# Fitting a helical minibinder to a charged aldolase surface

How do you grip a surface where acidic side chains, arginines and histidines crowd around a few nonpolar residues? Each polar group a binder covers gives up some water and needs a suitable partner in return. That is the problem posed by this site on a putative 4-hydroxy-4-methyl-2-oxoglutarate aldolase from Alphaproteobacteria.

Here is the target: MNDLTARLAGCYAAIIHDVMRAEGFRNFLLPSSIRLVEPKTRLAGPVWTVEGHVDESADAHETLLEWTGVLSRAKPGHITVCQPHTHDIALMGELSSETLKLRGVLGYVVDGPARDVQQTMEQGFPLACTHFTPKDIVGRWLPHAFGEPIHIGDVRISSGDYLLADMDGICILPKDHAADIVLAAETAVGTENKVRTSILEGMDPQEAYRRYGKF

And here is the starting binder, 63 residues forming two helices joined by a loop: SKAKREIEKLDKKHHQELYNIRAAARARGEDLKSPEGRERLREVEEKAARRHARKVEKVLDAQ

Backbone model:
């Protein structure tokens, strides 16, 4: 885990959002339908992208050969983020999530459903998806790009961007600004702790806000 | 939103382009299951993905 990843893991999605909004960033929250399946976990790290498409002319062998290529190409120390361009078929399952975990991938985020979700939760492998279905990709889907820029909703995602996910949602931090965003978030957490202490000691909430400029 | 609908149209055109690329390769008799055929195909598809990403970027930048 690199230094920026460890520092980002100490933050939370709401503070990252607030810092990014205050700095004028737009379009950095993934659609709210994409959620961590284990809501009490946190996922932070640099992104590696995958993009694919529905292709029902593919046979089972071609589909599985290409899918295992997704697993083989996944970048250790990174979060794999997948734009599958469909919400109808599962783009993650038990053996695939175990394979990614064994290969040092930090987690998997997809704009689509997953299957075998209980088993993946039991592995402790962070997974974010839109919903669940047992329907597989065999004969239905092929990847076409790895590491190239993608979009999910209105969010542009490039490999090397940073991602922070928790129960509240998923933020994408542009790589050229991620260090500055994390530093600002760490500072904001410090101010928030002072506000918390003041409230615990009985300070009026409006007074706390006036004093610290934050609540 | 207008941007969301425009991106959906671009995605549909991109999907059709990717299908056509594979169909043309198959029509030429290329073995898409071989390592060589898959790598050549992937190179073409990645170039198409970069073009598509730039089109989407313009839509997002205009909103």
């Amino acid at each position: 885990m690199n230094d920026l990843t460890a520092r980002l893991a100490g933050c939370y999605a709401a503070i990252i959002h607030d810092v990014m909004r205050a700095e004028g960033f737009r379009n950095f929250l993934l659609p709210s339908s994409i959620r961590l399946v284990e809501p009490k976990t946190r996922l932070a790290g640099p992104v590696w992208t995958v993009e694919g498409h529905v292709d029902e002319s593919a046979d089972a062998h071609e589909t599985l050969l290409e899918w295992t290529g997704v697993l083989s190409r996944a970048k250790p120390g990174h979060i794999t983020v997948c734009q599958p361009h469909t919400h109808d078929i599962a783009l993650m399952g038990e053996l695939s999530s175990e394979t990614l975990k064994l290969r040092g991938v930090l987690g998997y985020v997809v704009d689509g459903p997953a299957r075998d979700v209980q088993q993946t939760m039991e592995q402790g492998f962070p997974l974010a998806c839109t919903h669940f279905t047992p329907k597989d990709i065999v004969g239905r889907w092929l990847p076409h790009a790895f590491g190239e820029p993608i979009h999910i909703g209105d969010v542009r995602i490039s490999s090397g961007d940073y991602l922070l996910a928790d129960m509240d949602g998923i933020c994408i931090l542009p790589k050229d600004h991620a260090a500055d965003i994390v530093l600002a978030a760490e500072t904001a957490v410090g101010t928030e702790n002072k506000v918390r202490t003041s409230i615990l000691e009985g300070m009026d909430p409006q007074e706390a806000y006036r004093r610290y400029g934050k609540f | 939103s207008k941007a969301k609908r425009e991106i959906e149209k671009l995605d549909k055109k991109h999907h059709q382009e990717l299908y056509n690329i594979r169909a043309a390769a198959r029509a030429r008799g290329e073995d898409l299951k071989s390592p060589e055929g898959r790598e050549r195909l992937r190179e073409v598809e990645e170039k198409a993905a970069r073009r598509h990403a730039r089109k989407v970027e313009k839509v997002l930048d205009a909103q």

The structures are predicted, and every change in binding is a model's assessment of them, with nothing measured. We compare each design with the best so far, called the reference, beginning with the starting binder. Edits always refer to binder residues.

## The arginines facing the target's helical edge

We begin with R42L, in the binder's second helix, and predicted affinity decreases. In the reference, R42 forms a salt bridge with target E66 and lies against target F146, close to the like charge of target R73. Leucine cannot keep that bridge, which may matter in this sequence, but the variant has no reliable pose to check.

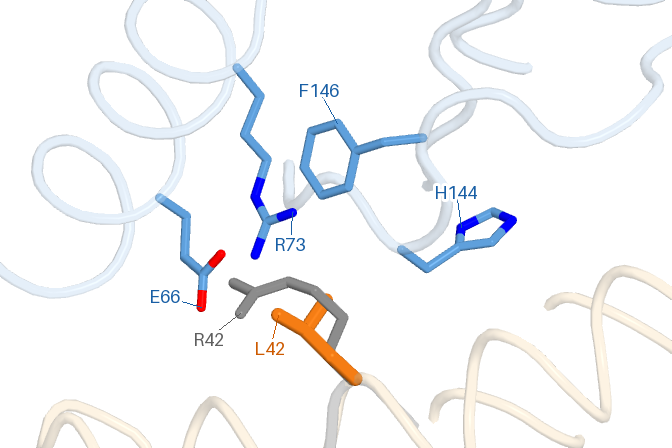
R42L laid onto the reference pose, with the old side chain gray, the new one orange, and target E66, R73, H144 and F146 blue. These views use one predicted model apiece and draw its polar contacts as dashes; the text counts only contacts that most of the models share.

Next comes R38K/R42M, on neighbouring turns of that helix. Predicted binding is weaker. Both arginines pair with target E66, and binder R38 also rests on target L65. A lone lysine may be a poor substitute for two guanidinium groups, though the model cannot place this binder with confidence and we cannot separate the edits.

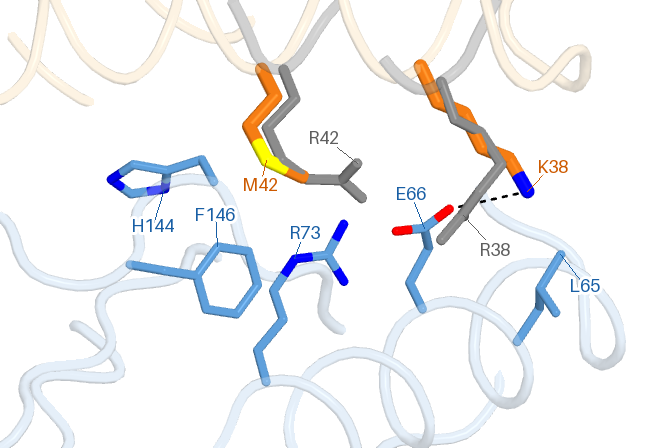
R38K/R42M beside target L65, E66, R73 and F146.

With R38Q alone, predicted affinity decreases. Glutamine is shorter than arginine and neutral, so it cannot make the salt bridge to target E66. The new arrangement is uncertain, but we can infer that arginine's reach and charge together suit this position.

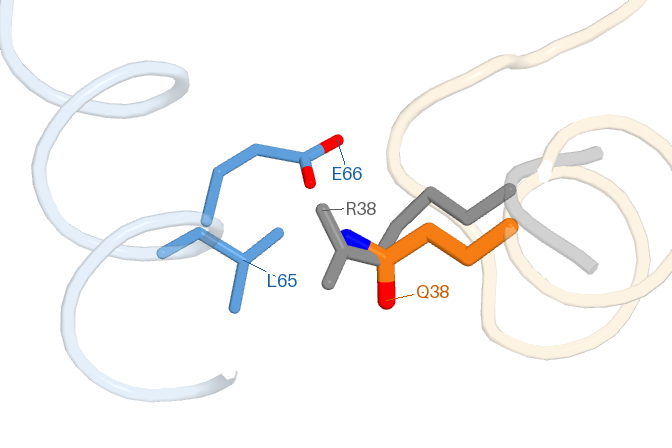
R38Q with target L65 and E66.

## Along the target's strands and loops

Farther along the second helix, E46Q makes predicted binding far stronger, and this design becomes the reference. The glutamate sits against target A145, near another negative charge, target E148. Glutamine keeps the A145 contact and donates hydrogen bonds to target E148 and the backbone of target F146. It appears to turn a repulsion into an attraction with almost no change in size. Binder A53 also settles against target P149.

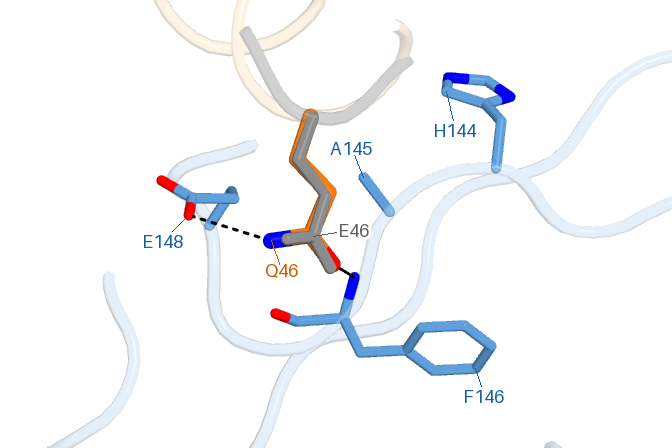
E46Q among target A145, F146 and E148.

Now take H14N/L60R, with one edit in each helix. Predicted affinity decreases sharply. Binder H14 only grazes target H144, while binder L60 lies against target D154. You might expect arginine to welcome a nearby aspartate, but no dependable pose emerges, so the cause of the loss remains open.

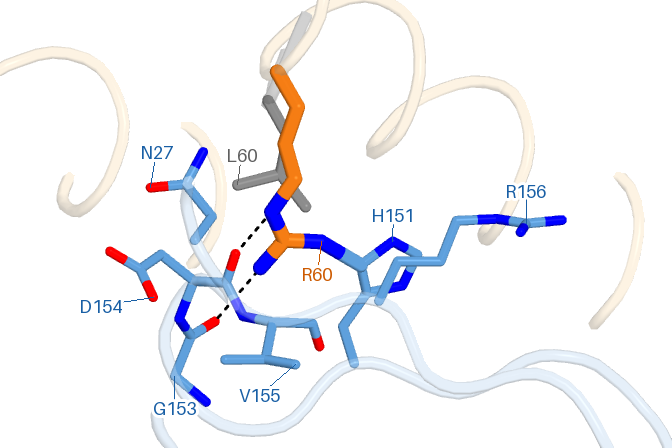
L60R near target H151, D154 and R156.

For A53Y, in the second helix, predicted binding is weaker. Tyrosine retains alanine's contact with target P149 and reaches target I150 too. Elsewhere, though, binder H15 loses its hydrogen bond to the backbone of target V54, as does binder Q46 with target F146. The bulky ring may nudge the binder away from those bonds.

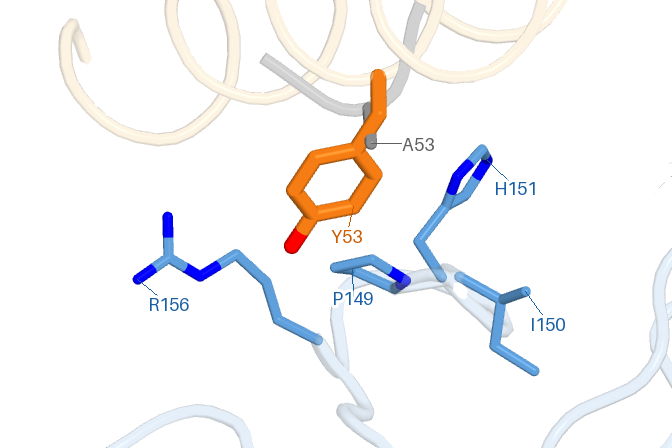
A53Y beside target P149, I150 and H151.

## The acidic rim

Over in the first helix, R26T increases predicted affinity and is carried forward. Arginine forms a salt bridge with target E62, whereas threonine makes no lasting contact. Binder R38 now pairs with E62, and binder H15 and Y19 gain packing on target V54 and D55, respectively, although binder K33 loses its bridge to target D59. Perhaps the shorter side chain lets the rest of the interface settle more favorably.

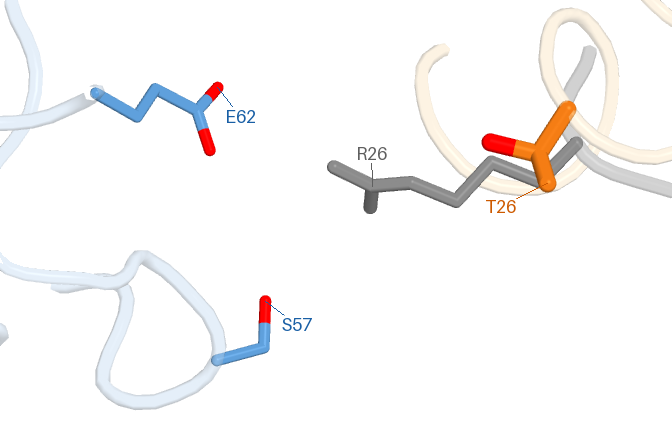
R26T with target S57 and E62.

## The histidines and their neighbours

Back in the second helix, E45V gives much weaker predicted binding. Both side chains touch target H144, but the binder shifts, and its H15 leaves target H53 and V54 for target H85, giving up a backbone hydrogen bond. Valine branches close to the backbone, a shape that may fit poorly at this helical position.

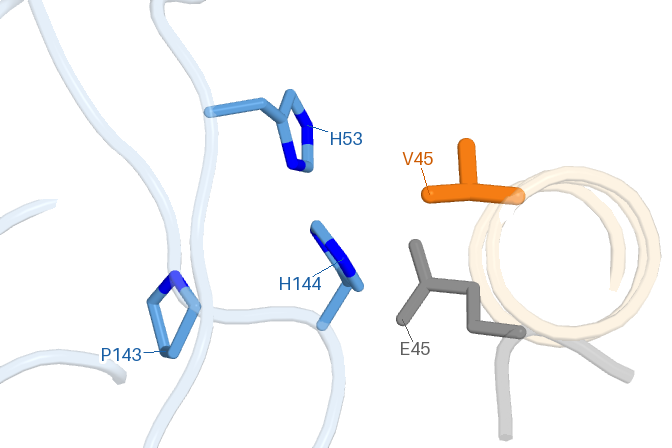
E45V beside target H53, P143 and H144.

With E45N/E57Q, both in the second helix, predicted affinity increases, and we have a new reference. Asparagine preserves the contact with target H144. At binder position 57, glutamine stays against target R156 but exchanges the salt bridge for a hydrogen bond to target H151, which binder L60 stops touching. Shedding two negative charges plausibly suits this acid-rich site, though neither edit can claim the gain alone.

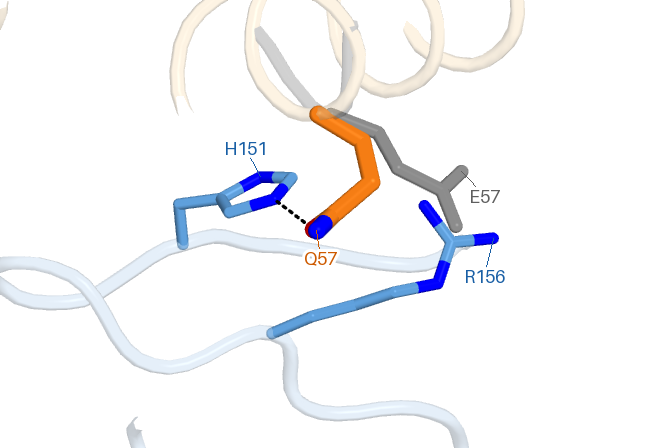
E57Q with target H151 and R156.

The next design, R42L/N45Y, changes adjacent turns of the same helix. Predicted binding is stronger, so both edits stay. Leucine keeps the contact with target F146 and removes a positive charge beside target R73. Tyrosine spans target H53 and H144, where asparagine reaches only H144. Binder R22 gains a salt bridge to target D55 and a hydrogen bond to target S57, while some polar contacts disappear, including binder R38's bridge to target E62.

Remember that R42L alone lowers predicted affinity in the starting binder. The tyrosine may outweigh a cost, or the accumulated edits may make leucine a better fit. This comparison cannot tell us which.

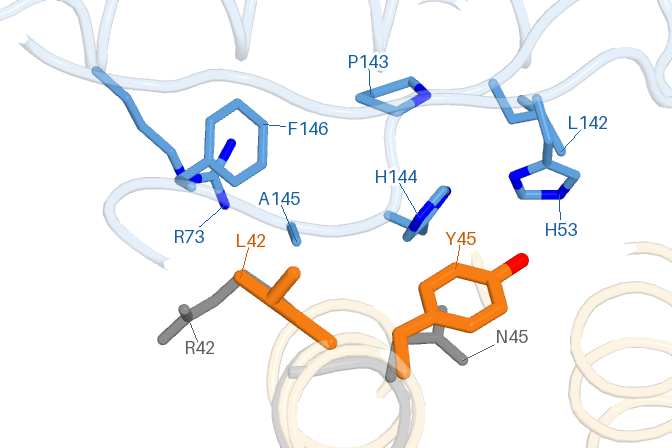
R42L/N45Y among target H53, R73, H144 and F146.

H15L/L42W edits both helices, and predicted affinity decreases greatly. Tryptophan extends leucine's contact with target F146 to target H144 and A145. At binder position 15, leucine touches target H85 in place of H53, and its side chain cannot reproduce histidine's hydrogen bond to target V54. Binder Q46 also loses its bond to target F146. The added packing seems not to repay these backbone bonds, whichever edit is responsible.

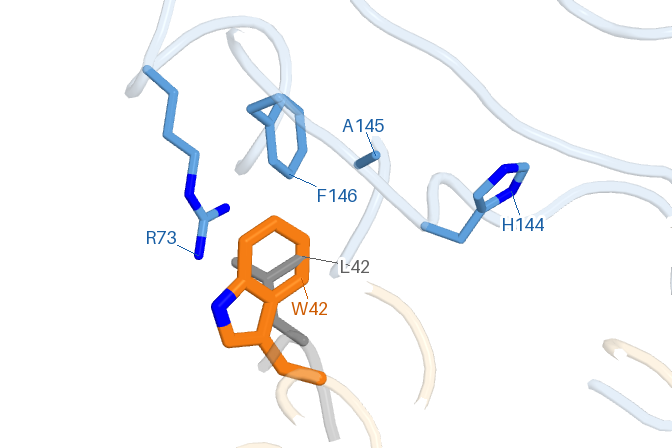
L42W with target R73, H144, A145 and F146.

For L18R/Q57T, again one edit per helix, predicted binding is far weaker. Arginine keeps leucine's contacts with target H53 and H144 and adds a hydrogen bond to H53. Threonine stays against target R156 but lacks glutamine's bond to target H151. Meanwhile, binder H15 loses its hold on target H53 and V54. Arginine may be crowding H15, although this pair of edits cannot establish that.

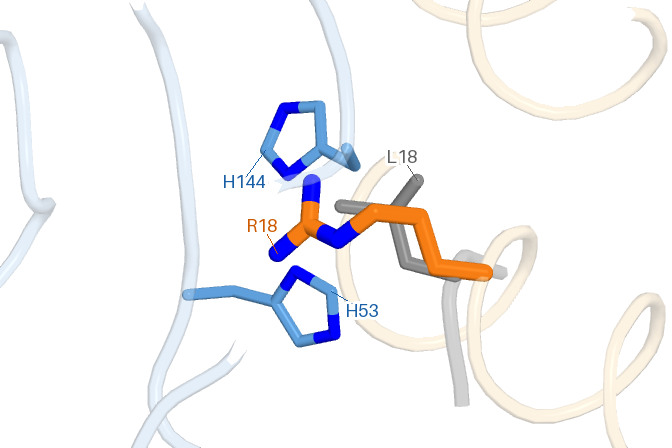
L18R beside target H53 and H144.

## The second helix, from target F146 to R156

Combine L42W/R50N, and we see a large decrease in predicted affinity. In the reference, binder L42 rests on target F146, and binder R50 both lies against target E148 and forms a salt bridge with it. Added bulk or lost charge pairing could be responsible, but the variant's placement is too uncertain to say.

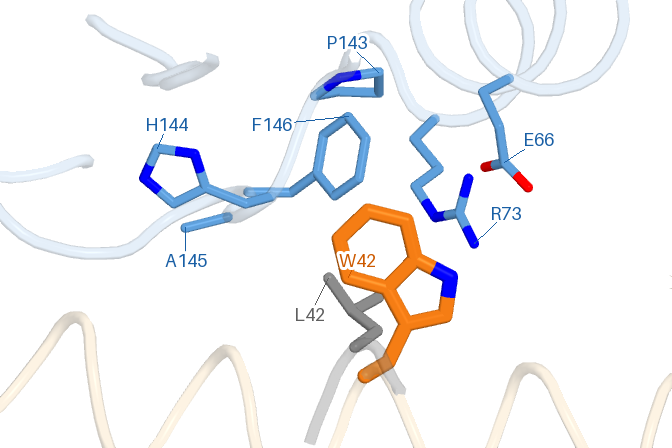
L42W near target E66, R73, H144 and F146.

Predicted binding with R50Y/Q57D is much weaker. Tyrosine only brushes target E148, so arginine's salt bridge is gone. Aspartate, like glutamine, hydrogen-bonds to target H151, and it adds a salt bridge to target R156. Both designs that replace binder R50 fare badly, suggesting that its pairing matters, though each carries a second edit.

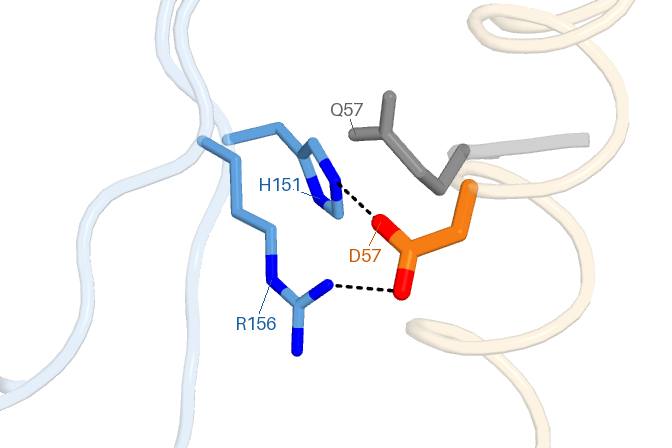
Q57D with target H151 and R156.

Q57H leaves predicted affinity essentially unchanged, and the reference keeps its glutamine. Histidine still touches target R156 but drops the hydrogen bond to target H151. Binder I7 and D11 pick up contacts with H151, which may compensate.

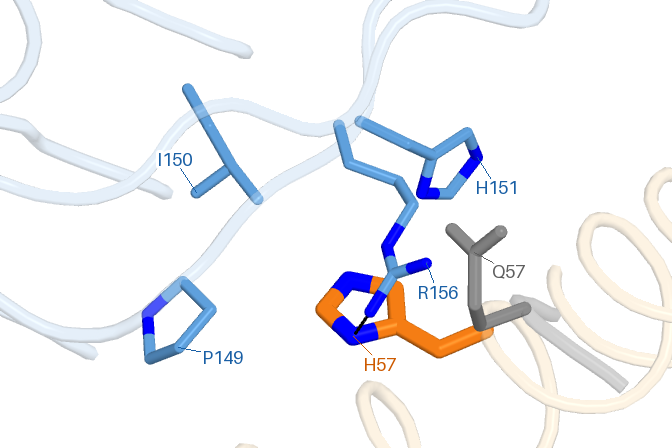
Q57H near target I150, H151 and R156.

## The whole interface

The best design overall carries R26T/R42L/E45Y/E46Q/E57Q, and its predicted binding is far stronger than that of the starting binder.

Here is its sequence: SKAKREIEKLDKKHHQELYNIRAAATARGEDLKSPEGRERLLEVYQKAARRHARKVQKVLDAQ

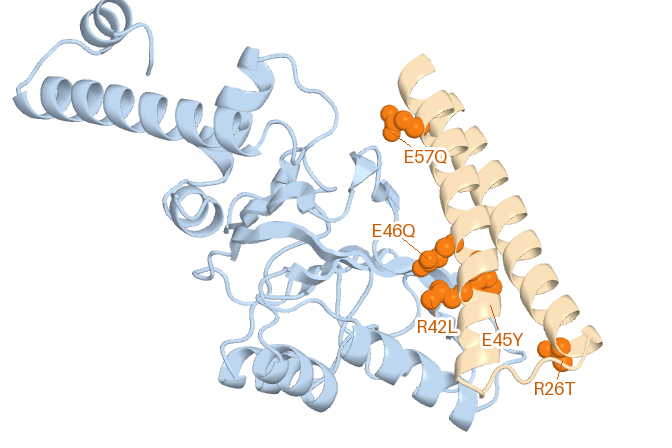
The final complex, with the target pale blue, the binder pale orange, and side chains that differ from the start as orange spheres.

So what does this target want? Most clearly, the predictions favor a neutral hydrogen-bond donor at binder position 46, where glutamine reaches the backbone of target F146 without repelling target E148. They also favor keeping binder H15 bonded to the backbone of target V54, and threonine over arginine at binder position 26.

The central packing comes from nonpolar and aromatic side chains: binder L18 and Y45 cover target H53 and H144, and binder L42 meets target F146, although L42 and Y45 are supported only as a pair. Around them, positive side chains meet the target's acids, with binder R22 at D55 and E62, binder K33 at D59, binder R38 at E66 and binder R50 at E148. At the far end, binder V56 and L60 rest on target H151 and D154, and binder position 57 accepts glutamine or histidine.

The predictions disfavor an acid at binder position 46, valine at 45, tyrosine at 53, and the designs that put tryptophan at 42 or replace binder H15, L18, R38, R50 or L60, though many of those edits appear only in pairs. Across the series, they favor preserving hydrogen bonds to the target's backbone over adding contacts with a larger side chain.